# Shaping a minibinder for an AlpA family regulator

The target was an AlpA family phage regulatory protein from Pseudomonadaceae. Its binding site combined a helical face, bearing a tyrosine and several positively charged side chains, with neighboring arginine-bearing loops.

Target sequence: MRTIHTPHQPSAAAQNFDPAITLIRMPDLEAITGLARPTVYKRLKDDPTFPRPVPLSNSKSRGSPVGFVLAEVQAWVRQRIALRGEAA

The starting binder, a helical protein of 68 residues: SEREEKEDSVWQAVQEALIEGKADDSDYNEGIRVAEEIIRTDQFDKLEAKVDALVKQVAARAAARAAQ

Computed backbone of the complex, before any changes:
């Protein structure tokens, strides 16, 4: 069941469950990575290491809901942190 | 919320269209503008038509690039 929130913070479910088997939606991904949604979609195009979307339904209709594995999002963030000294 | 679900659906549909059409960077920027316009102007009822048009335009440009 989707939690309804007014704030743009990660949901309580995203904070309290095993990240390896937790799927989060795009707003939580934006909050965790700090990326704006257009930037996320450019990363999905350009960066094969960025977490891939997971279909949340069997529908082939465009715009069907997707999620992202929380552990993968966190791992990508850790990789960005590890790289910050190397870009200089 | 119902608004957040509608916005998510717009972004997903545009992203899927850009992938289907084999978008380059310029096409990707156009897709972003299309998604933002739909959301800003509340044109959610026109999503399918706008995405269908986007796919066709992006695919035609991709085919032209491949033929060069």
């Amino acid at each position: 069941m989707r939690t309804i929130h007014t704030p743009h913070q990660p949901s309580a479910a995203a904070q309290n469950f095993d990240p390896a088997i937790t799927l989060i939606r795009m707003p939580d991904l934006e909050a965790i990575t700090g990326l704006a949604r257009p930037t996320v979609y450019k990363r999905l195009k350009d960066d094969p290491t960025f977490p891939r979307p997971v279909p949340l339904s069997n529908s082939k209709s465009r715009g069907s809901p997707v999620g992202f594995v929380l552990a993968e999002v966190q791992a990508w963030v850790r990789q960005r942190i590890a790289l910050r000294g190397e870009a200089a | 919320s119902e608004r957040e679900e509608k916005e998510d659906s717009v972004w997903q549909a545009v992203q899927e269209a850009l992938i289907e059409g084999k978008a380059d960077d310029s096409d990707y920027n156009e897709g972003i503008r299309v998604a933002e316009e739909i959301i800003r102007t509340d044109q959610f009822d026109k999503l399918e038509a706008k995405v269908d048009a986007l796919v066709k335009q992006v695919a035609a440009r991709a085919a032209a690039r491949a033929a060069q």

All structures and binding outcomes here were computed, not measured. Each trial mutated the baseline, meaning the best design up to that point.

## The lysines of the target helix

The first trial changed binder aspartate 25 to tyrosine, and the predicted verdict was much weaker binding. Asp25 had formed a salt bridge with target Lys45, despite lying near the target's negative Asp46. The variant could not be placed reliably, so lost charge pairing and added bulk were only possible explanations.

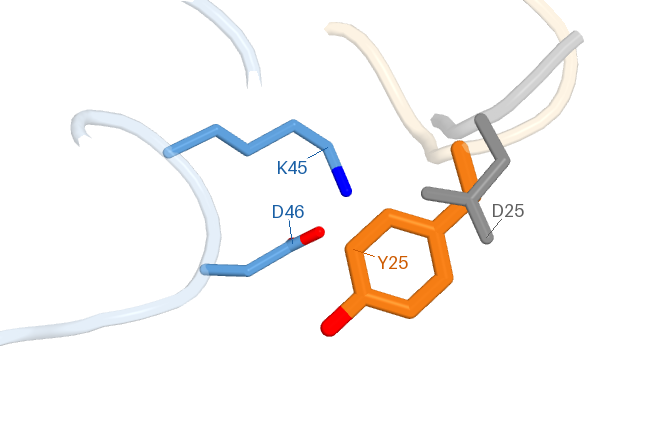
Binder aspartate 25 to tyrosine, overlaid on the earlier pose beside target Lys45 and Asp46, with the old side chain gray, the new one orange and target residues blue. Each close-up shows one of several predicted models, with close polar atoms joined by dashes; some don't hold up in repeat predictions, and the text doesn't count them.

The next trial combined glutamate 4 to alanine, serine 9 to threonine, asparagine 29 to leucine and glutamate 36 to phenylalanine. As I read the prediction, this was a large loss for binding. Binder Ser9 had hydrogen-bonded to the backbone of target Gly63, and binder Asn29 to target Lys42, while the other two had little contact. Leucine's side chain cannot hydrogen-bond, but with four mutations and no dependable pose, none could be singled out.

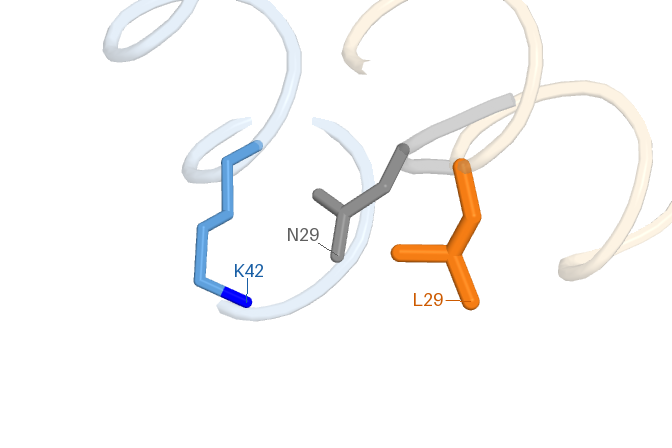
Binder asparagine 29 to leucine, beside target Lys42.

## Around the target's Tyr41

With glutamine 15 to phenylalanine and glutamate 16 to aspartate, the modelled binder seemed to hold the target far more strongly than the baseline did. Binder Gln15 had rested against target Tyr41; phenylalanine reached both Tyr41 and Leu44. Binder Asp16 kept glutamate's hydrogen bond to the target's Gly63 backbone and also lay against Arg62. Broader hydrophobic contact, a closer fit at the loop, or both may have outweighed the lost hydrogen bond from binder Gln12 to target Tyr41. Both mutations were carried forward.

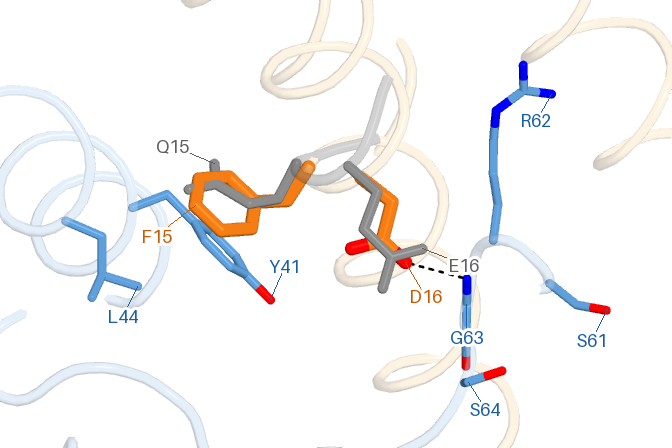
Binder glutamine 15 to phenylalanine and glutamate 16 to aspartate, with target Tyr41, Leu44, Arg62 and Gly63.

For glutamine 12 to methionine with tyrosine 28 to isoleucine, the computed verdict was that binding worsened sharply. In the baseline, binder Gln12 sat against target Gly63 and Val66, and binder Tyr28 against target Lys45. No trustworthy arrangement emerged for the variant, leaving the cause unresolved.

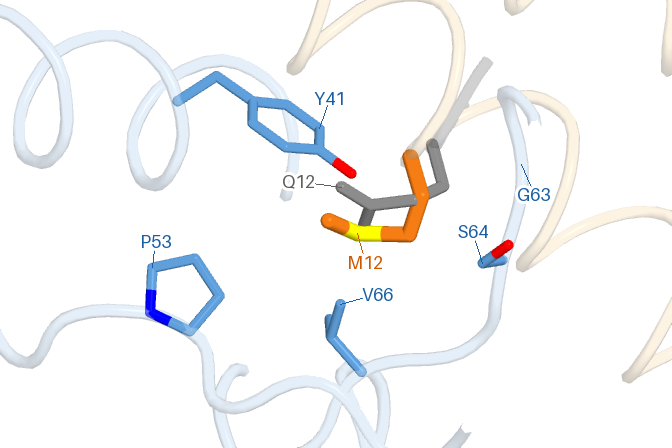
Binder glutamine 12 to methionine, near target Tyr41, Gly63 and Val66.

Isoleucine 32 to phenylalanine was, the way I saw it, a gain for predicted binding. Binder Ile32 had touched only target Pro38, whereas the ring spanned Pro38, Tyr41 and Lys42. Binder Gln12 also regained its hydrogen bond to target Tyr41. The larger, flatter side chain probably covered this face of the helix better, and Phe32 joined the baseline.

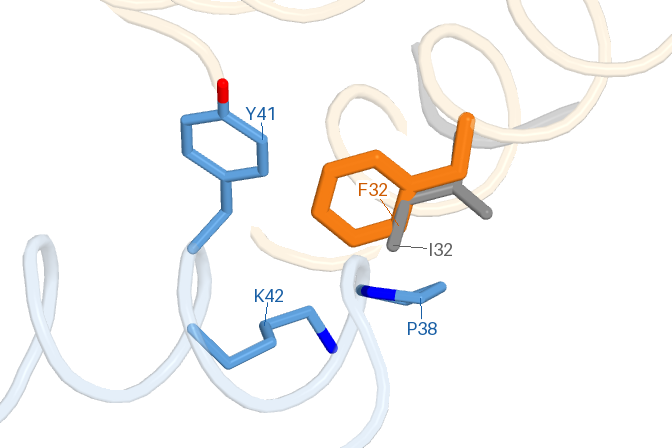
Binder isoleucine 32 to phenylalanine, with target Pro38, Tyr41 and Lys42.

The phenylalanine 32 to tryptophan variant appeared, in the prediction, to bind about as strongly as the baseline. Tryptophan retained target Pro38 and Tyr41 but let go of Lys42. New contacts elsewhere, including binder Glu4 against target Pro27, brought no net benefit, so phenylalanine stayed.

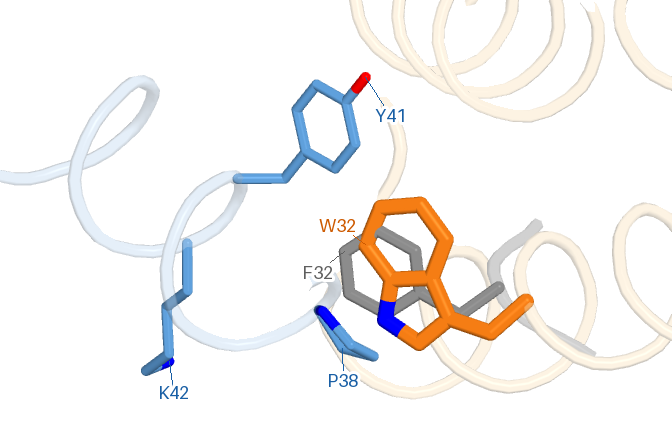
Binder phenylalanine 32 to tryptophan, with target Pro38, Tyr41 and Lys42.

Then came alanine 17 to glycine, serine 26 to glutamate, tyrosine 28 to methionine and alanine 53 to glutamate. The verdict on predicted binding: improved. Where binder Tyr28 had leaned on target Lys45 alone, Met28 lay across Tyr41, Lys42 and Lys45. Binder position 17 still only grazed target Arg62, and binder positions 26 and 53 had no lasting contact before or after.

Nearby, binder Ile19 met target Lys45, and binder Asp25 moved its salt bridge from target Lys45 to Lys42, escaping the like charge of Asp46. Binder Gln12 lost its hydrogen bond again. Flexible methionine may have suited this surface, and the added glutamates may have complemented the site's positive charge from a distance, but neither effect was isolated. All four mutations were kept.

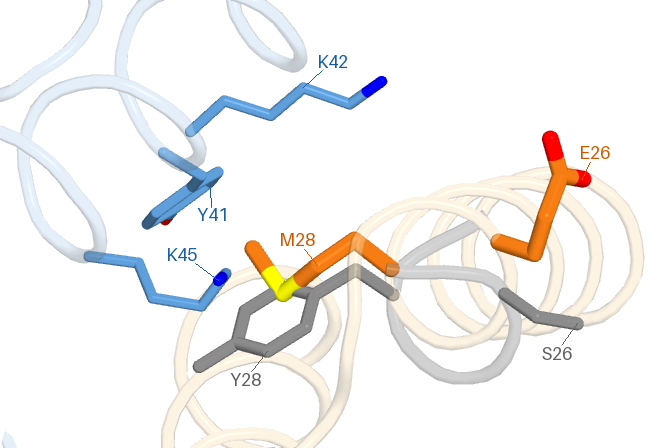
Binder tyrosine 28 to methionine and serine 26 to glutamate, with target Tyr41, Lys42 and Lys45.

## The binder's first helix and the target's arginines

I read tryptophan 11 to tyrosine with glutamine 12 to leucine as a loss for computed binding. Binder Trp11 had covered target Arg37, Pro38 and Tyr41, and the smaller ring no longer reached Pro38. Binder Leu12 kept glutamine's contacts with target Gly63 and Val66 and added Tyr41. Reduced aromatic coverage was a plausible cause, though the leucine could also have contributed.

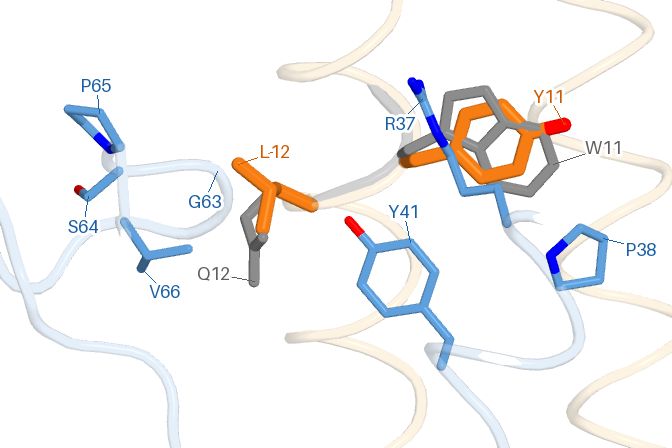
Binder tryptophan 11 to tyrosine and glutamine 12 to leucine, with target Arg37, Pro38, Tyr41, Gly63 and Val66.

Aspartate 8 to glutamate seemed to leave predicted affinity about level with the baseline. The longer side chain still touched target Pro27 but exchanged a salt bridge with Arg37 for one with Arg25. Either arginine apparently made an adequate partner, and the binder kept Asp8.

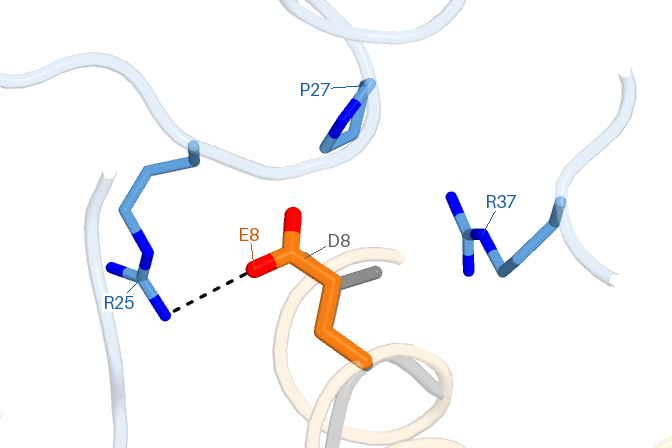
Binder aspartate 8 to glutamate, with target Arg25, Pro27 and Arg37.

For alanine 13 to phenylalanine, the verdict was that modelled binding held steady. The ring extended alanine's contact with target Arg62 to Gly63, while binder Phe15 lost touch with target Leu44. These shifts may have cancelled out, and the mutation was not kept.

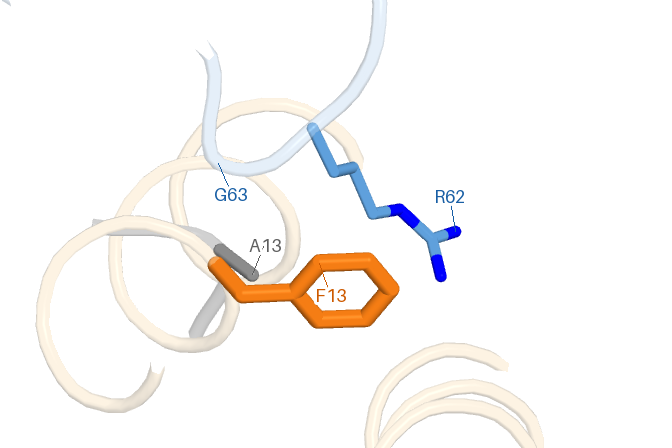
Binder alanine 13 to phenylalanine, beside target Arg62 and Gly63.

Glycine 17 to tryptophan was, to my eye, a heavy loss for predicted binding. Tryptophan pressed against target Arg62, which glycine had only brushed, but that arginine lost its salt bridge with binder Glu20 and its contact with binder Asp16. Binder Asp25 also ended up near target Asp46 again. The bulky ring probably displaced better partners for the arginine, at a cost that new hydrogen bonds elsewhere did not repay.

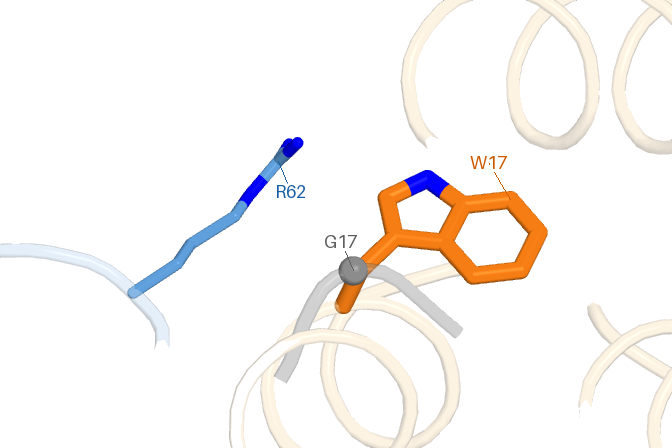
Binder glycine 17 to tryptophan, beside target Arg62.

The alanine 13 to valine variant looked about as strong a binder as the baseline in the calculation. Like phenylalanine, valine touched target Gly63 as well as Arg62. Meanwhile, binder Glu5 lost its salt bridge with target Arg25, and binder Gln12 left target Val66. Position 13 seemed to tolerate extra bulk without profiting from it, and alanine remained.

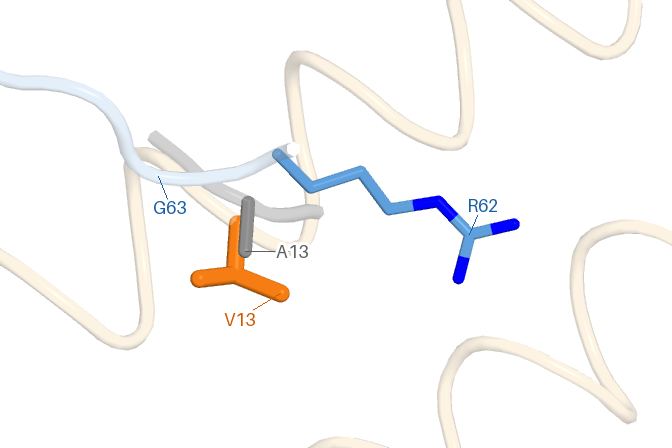
Binder alanine 13 to valine, beside target Arg62 and Gly63.

## Charge and packing across the helix and loop

Asparagine 29 to aspartate was paired with phenylalanine 32 back to isoleucine, and the predicted verdict was little change in binding. Binder Asp29 turned a hydrogen bond with target Lys42 into a salt bridge, while binder Asp25 switched back to target Lys45. Binder Ile32 reached only target Pro38, giving up Tyr41 and Lys42. Since phenylalanine had helped on its own earlier, the new charge may have offset its removal. The baseline stood.

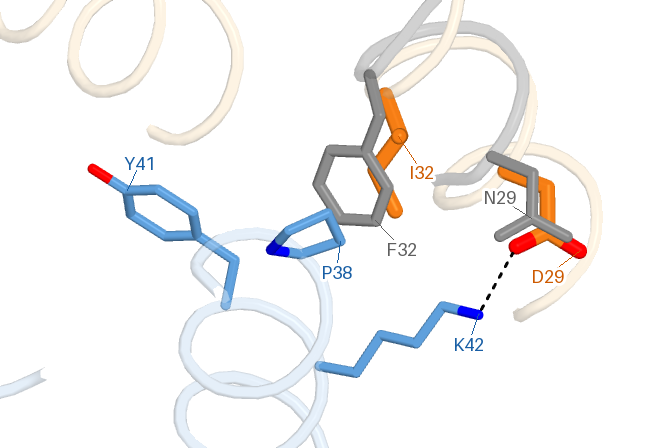
Binder asparagine 29 to aspartate and phenylalanine 32 to isoleucine, with target Pro38, Tyr41 and Lys42.

I took methionine 28 to valine with valine 55 to aspartate to be a large loss for expected binding. Binder Val28 kept target Lys42 and Lys45 but fell short of Tyr41. Binder Asp55 formed a salt bridge with target Arg62, which valine had hardly reached, while binder Asp16 lost contact with that arginine and binder Phe15 with target Leu44. Both trials that put a beta-branched residue at position 28 fared badly, perhaps because such residues suit helices less well, but each carried a second mutation.

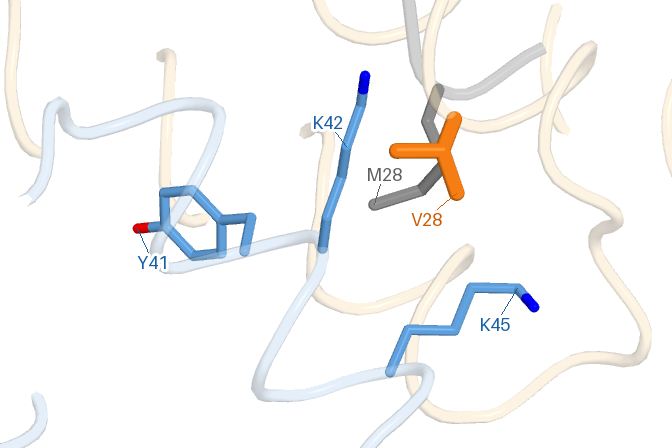
Binder methionine 28 to valine, with target Tyr41, Lys42 and Lys45.

A variant combining aspartate 8 to glutamate, phenylalanine 15 to tyrosine, aspartate 16 to glutamate and asparagine 29 to aspartate seemed to match the baseline's computed affinity. Binder Tyr15 preserved the contacts with target Tyr41 and Leu44, and binder Glu16 those with target Arg62 and Gly63. Binder Asp29 formed a salt bridge with target Lys42, and binder Glu8 left target Arg37 to replace binder Glu5 as the partner of target Arg25. These conservative swaps largely preserved the chemistry, and none was adopted.

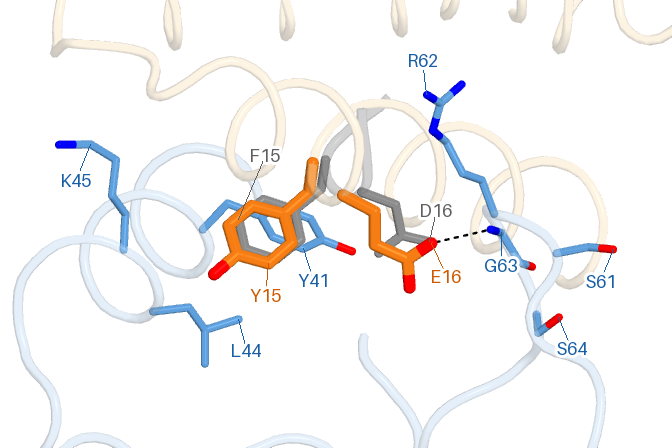
Binder phenylalanine 15 to tyrosine and aspartate 16 to glutamate, with target Tyr41, Leu44, Arg62 and Gly63.

For phenylalanine 15 to tyrosine with glutamate 36 to arginine, the verdict on modelled binding was steady. Here binder Tyr15 touched target Tyr41 but not Leu44, and binder Gln12 recovered its hydrogen bond to target Tyr41. Binder Arg36 just skimmed target Pro38, where glutamate had made no stable contact. Neither mutation was retained.

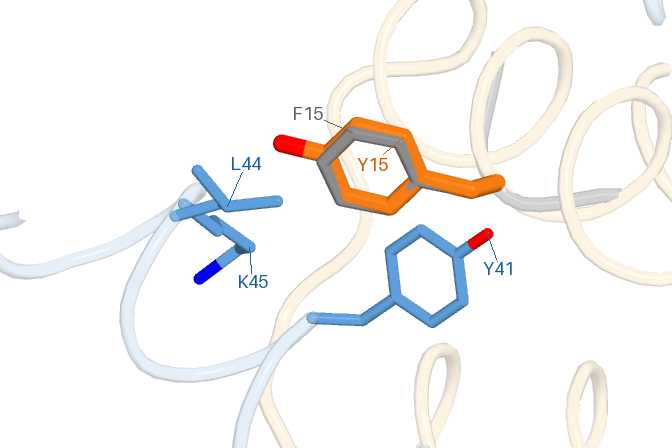
Binder phenylalanine 15 to tyrosine, with target Tyr41, Leu44 and Lys45.

## The whole interface

The best design was the one from the seventh trial, with a confidently modelled interface and far better predicted binding than the start. It differed from the starting binder in carrying Phe15, Asp16, Gly17, Glu26, Met28, Phe32 and Glu53.

Its sequence: SEREEKEDSVWQAVFDGLIEGKADDEDMNEGFRVAEEIIRTDQFDKLEAKVDELVKQVAARAAARAAQ

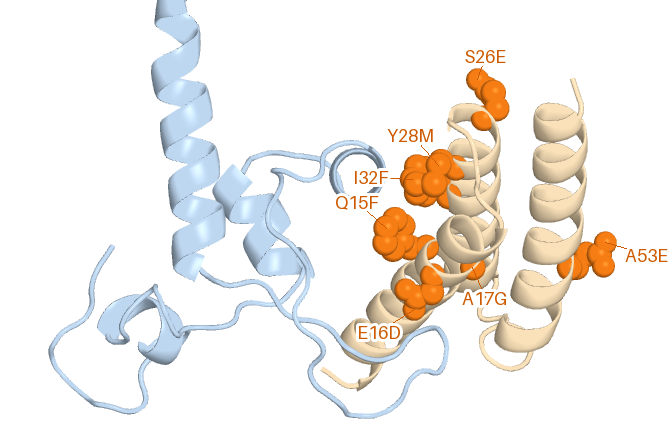
The final complex, with the target pale blue, the binder pale orange and side chains that differ from the start as orange spheres.

The predictions favored broad hydrophobic cover around target Tyr41, supplied by tryptophan at binder position 11, an aromatic ring at 15, methionine at 28 and phenylalanine at 32. Only the last was shown to help on its own, and tryptophan served about as well there, as did isoleucine when paired with binder Asp29.

Around that patch, they favored acidic and polar partners for the target's positive charges. Binder Glu5 and Asp8 met target Arg25 and Arg37, binder Asp25 and Asn29 met target Lys42, and binder Asp16, Glu20 and Asp52 surrounded target Arg62, with binder Gln12 lying along the same loop. Either acid appeared acceptable at binder positions 8 and 16.

The predictions argued against tryptophan at binder position 17 and tyrosine in place of the acid at 25. Less certainly, because other mutations came with them, they disfavored a smaller ring at 11, hydrophobic replacements at 12 and beta-branched residues at 28. Extra bulk at 13 earned nothing, so added contact is best judged alongside the contacts it displaces.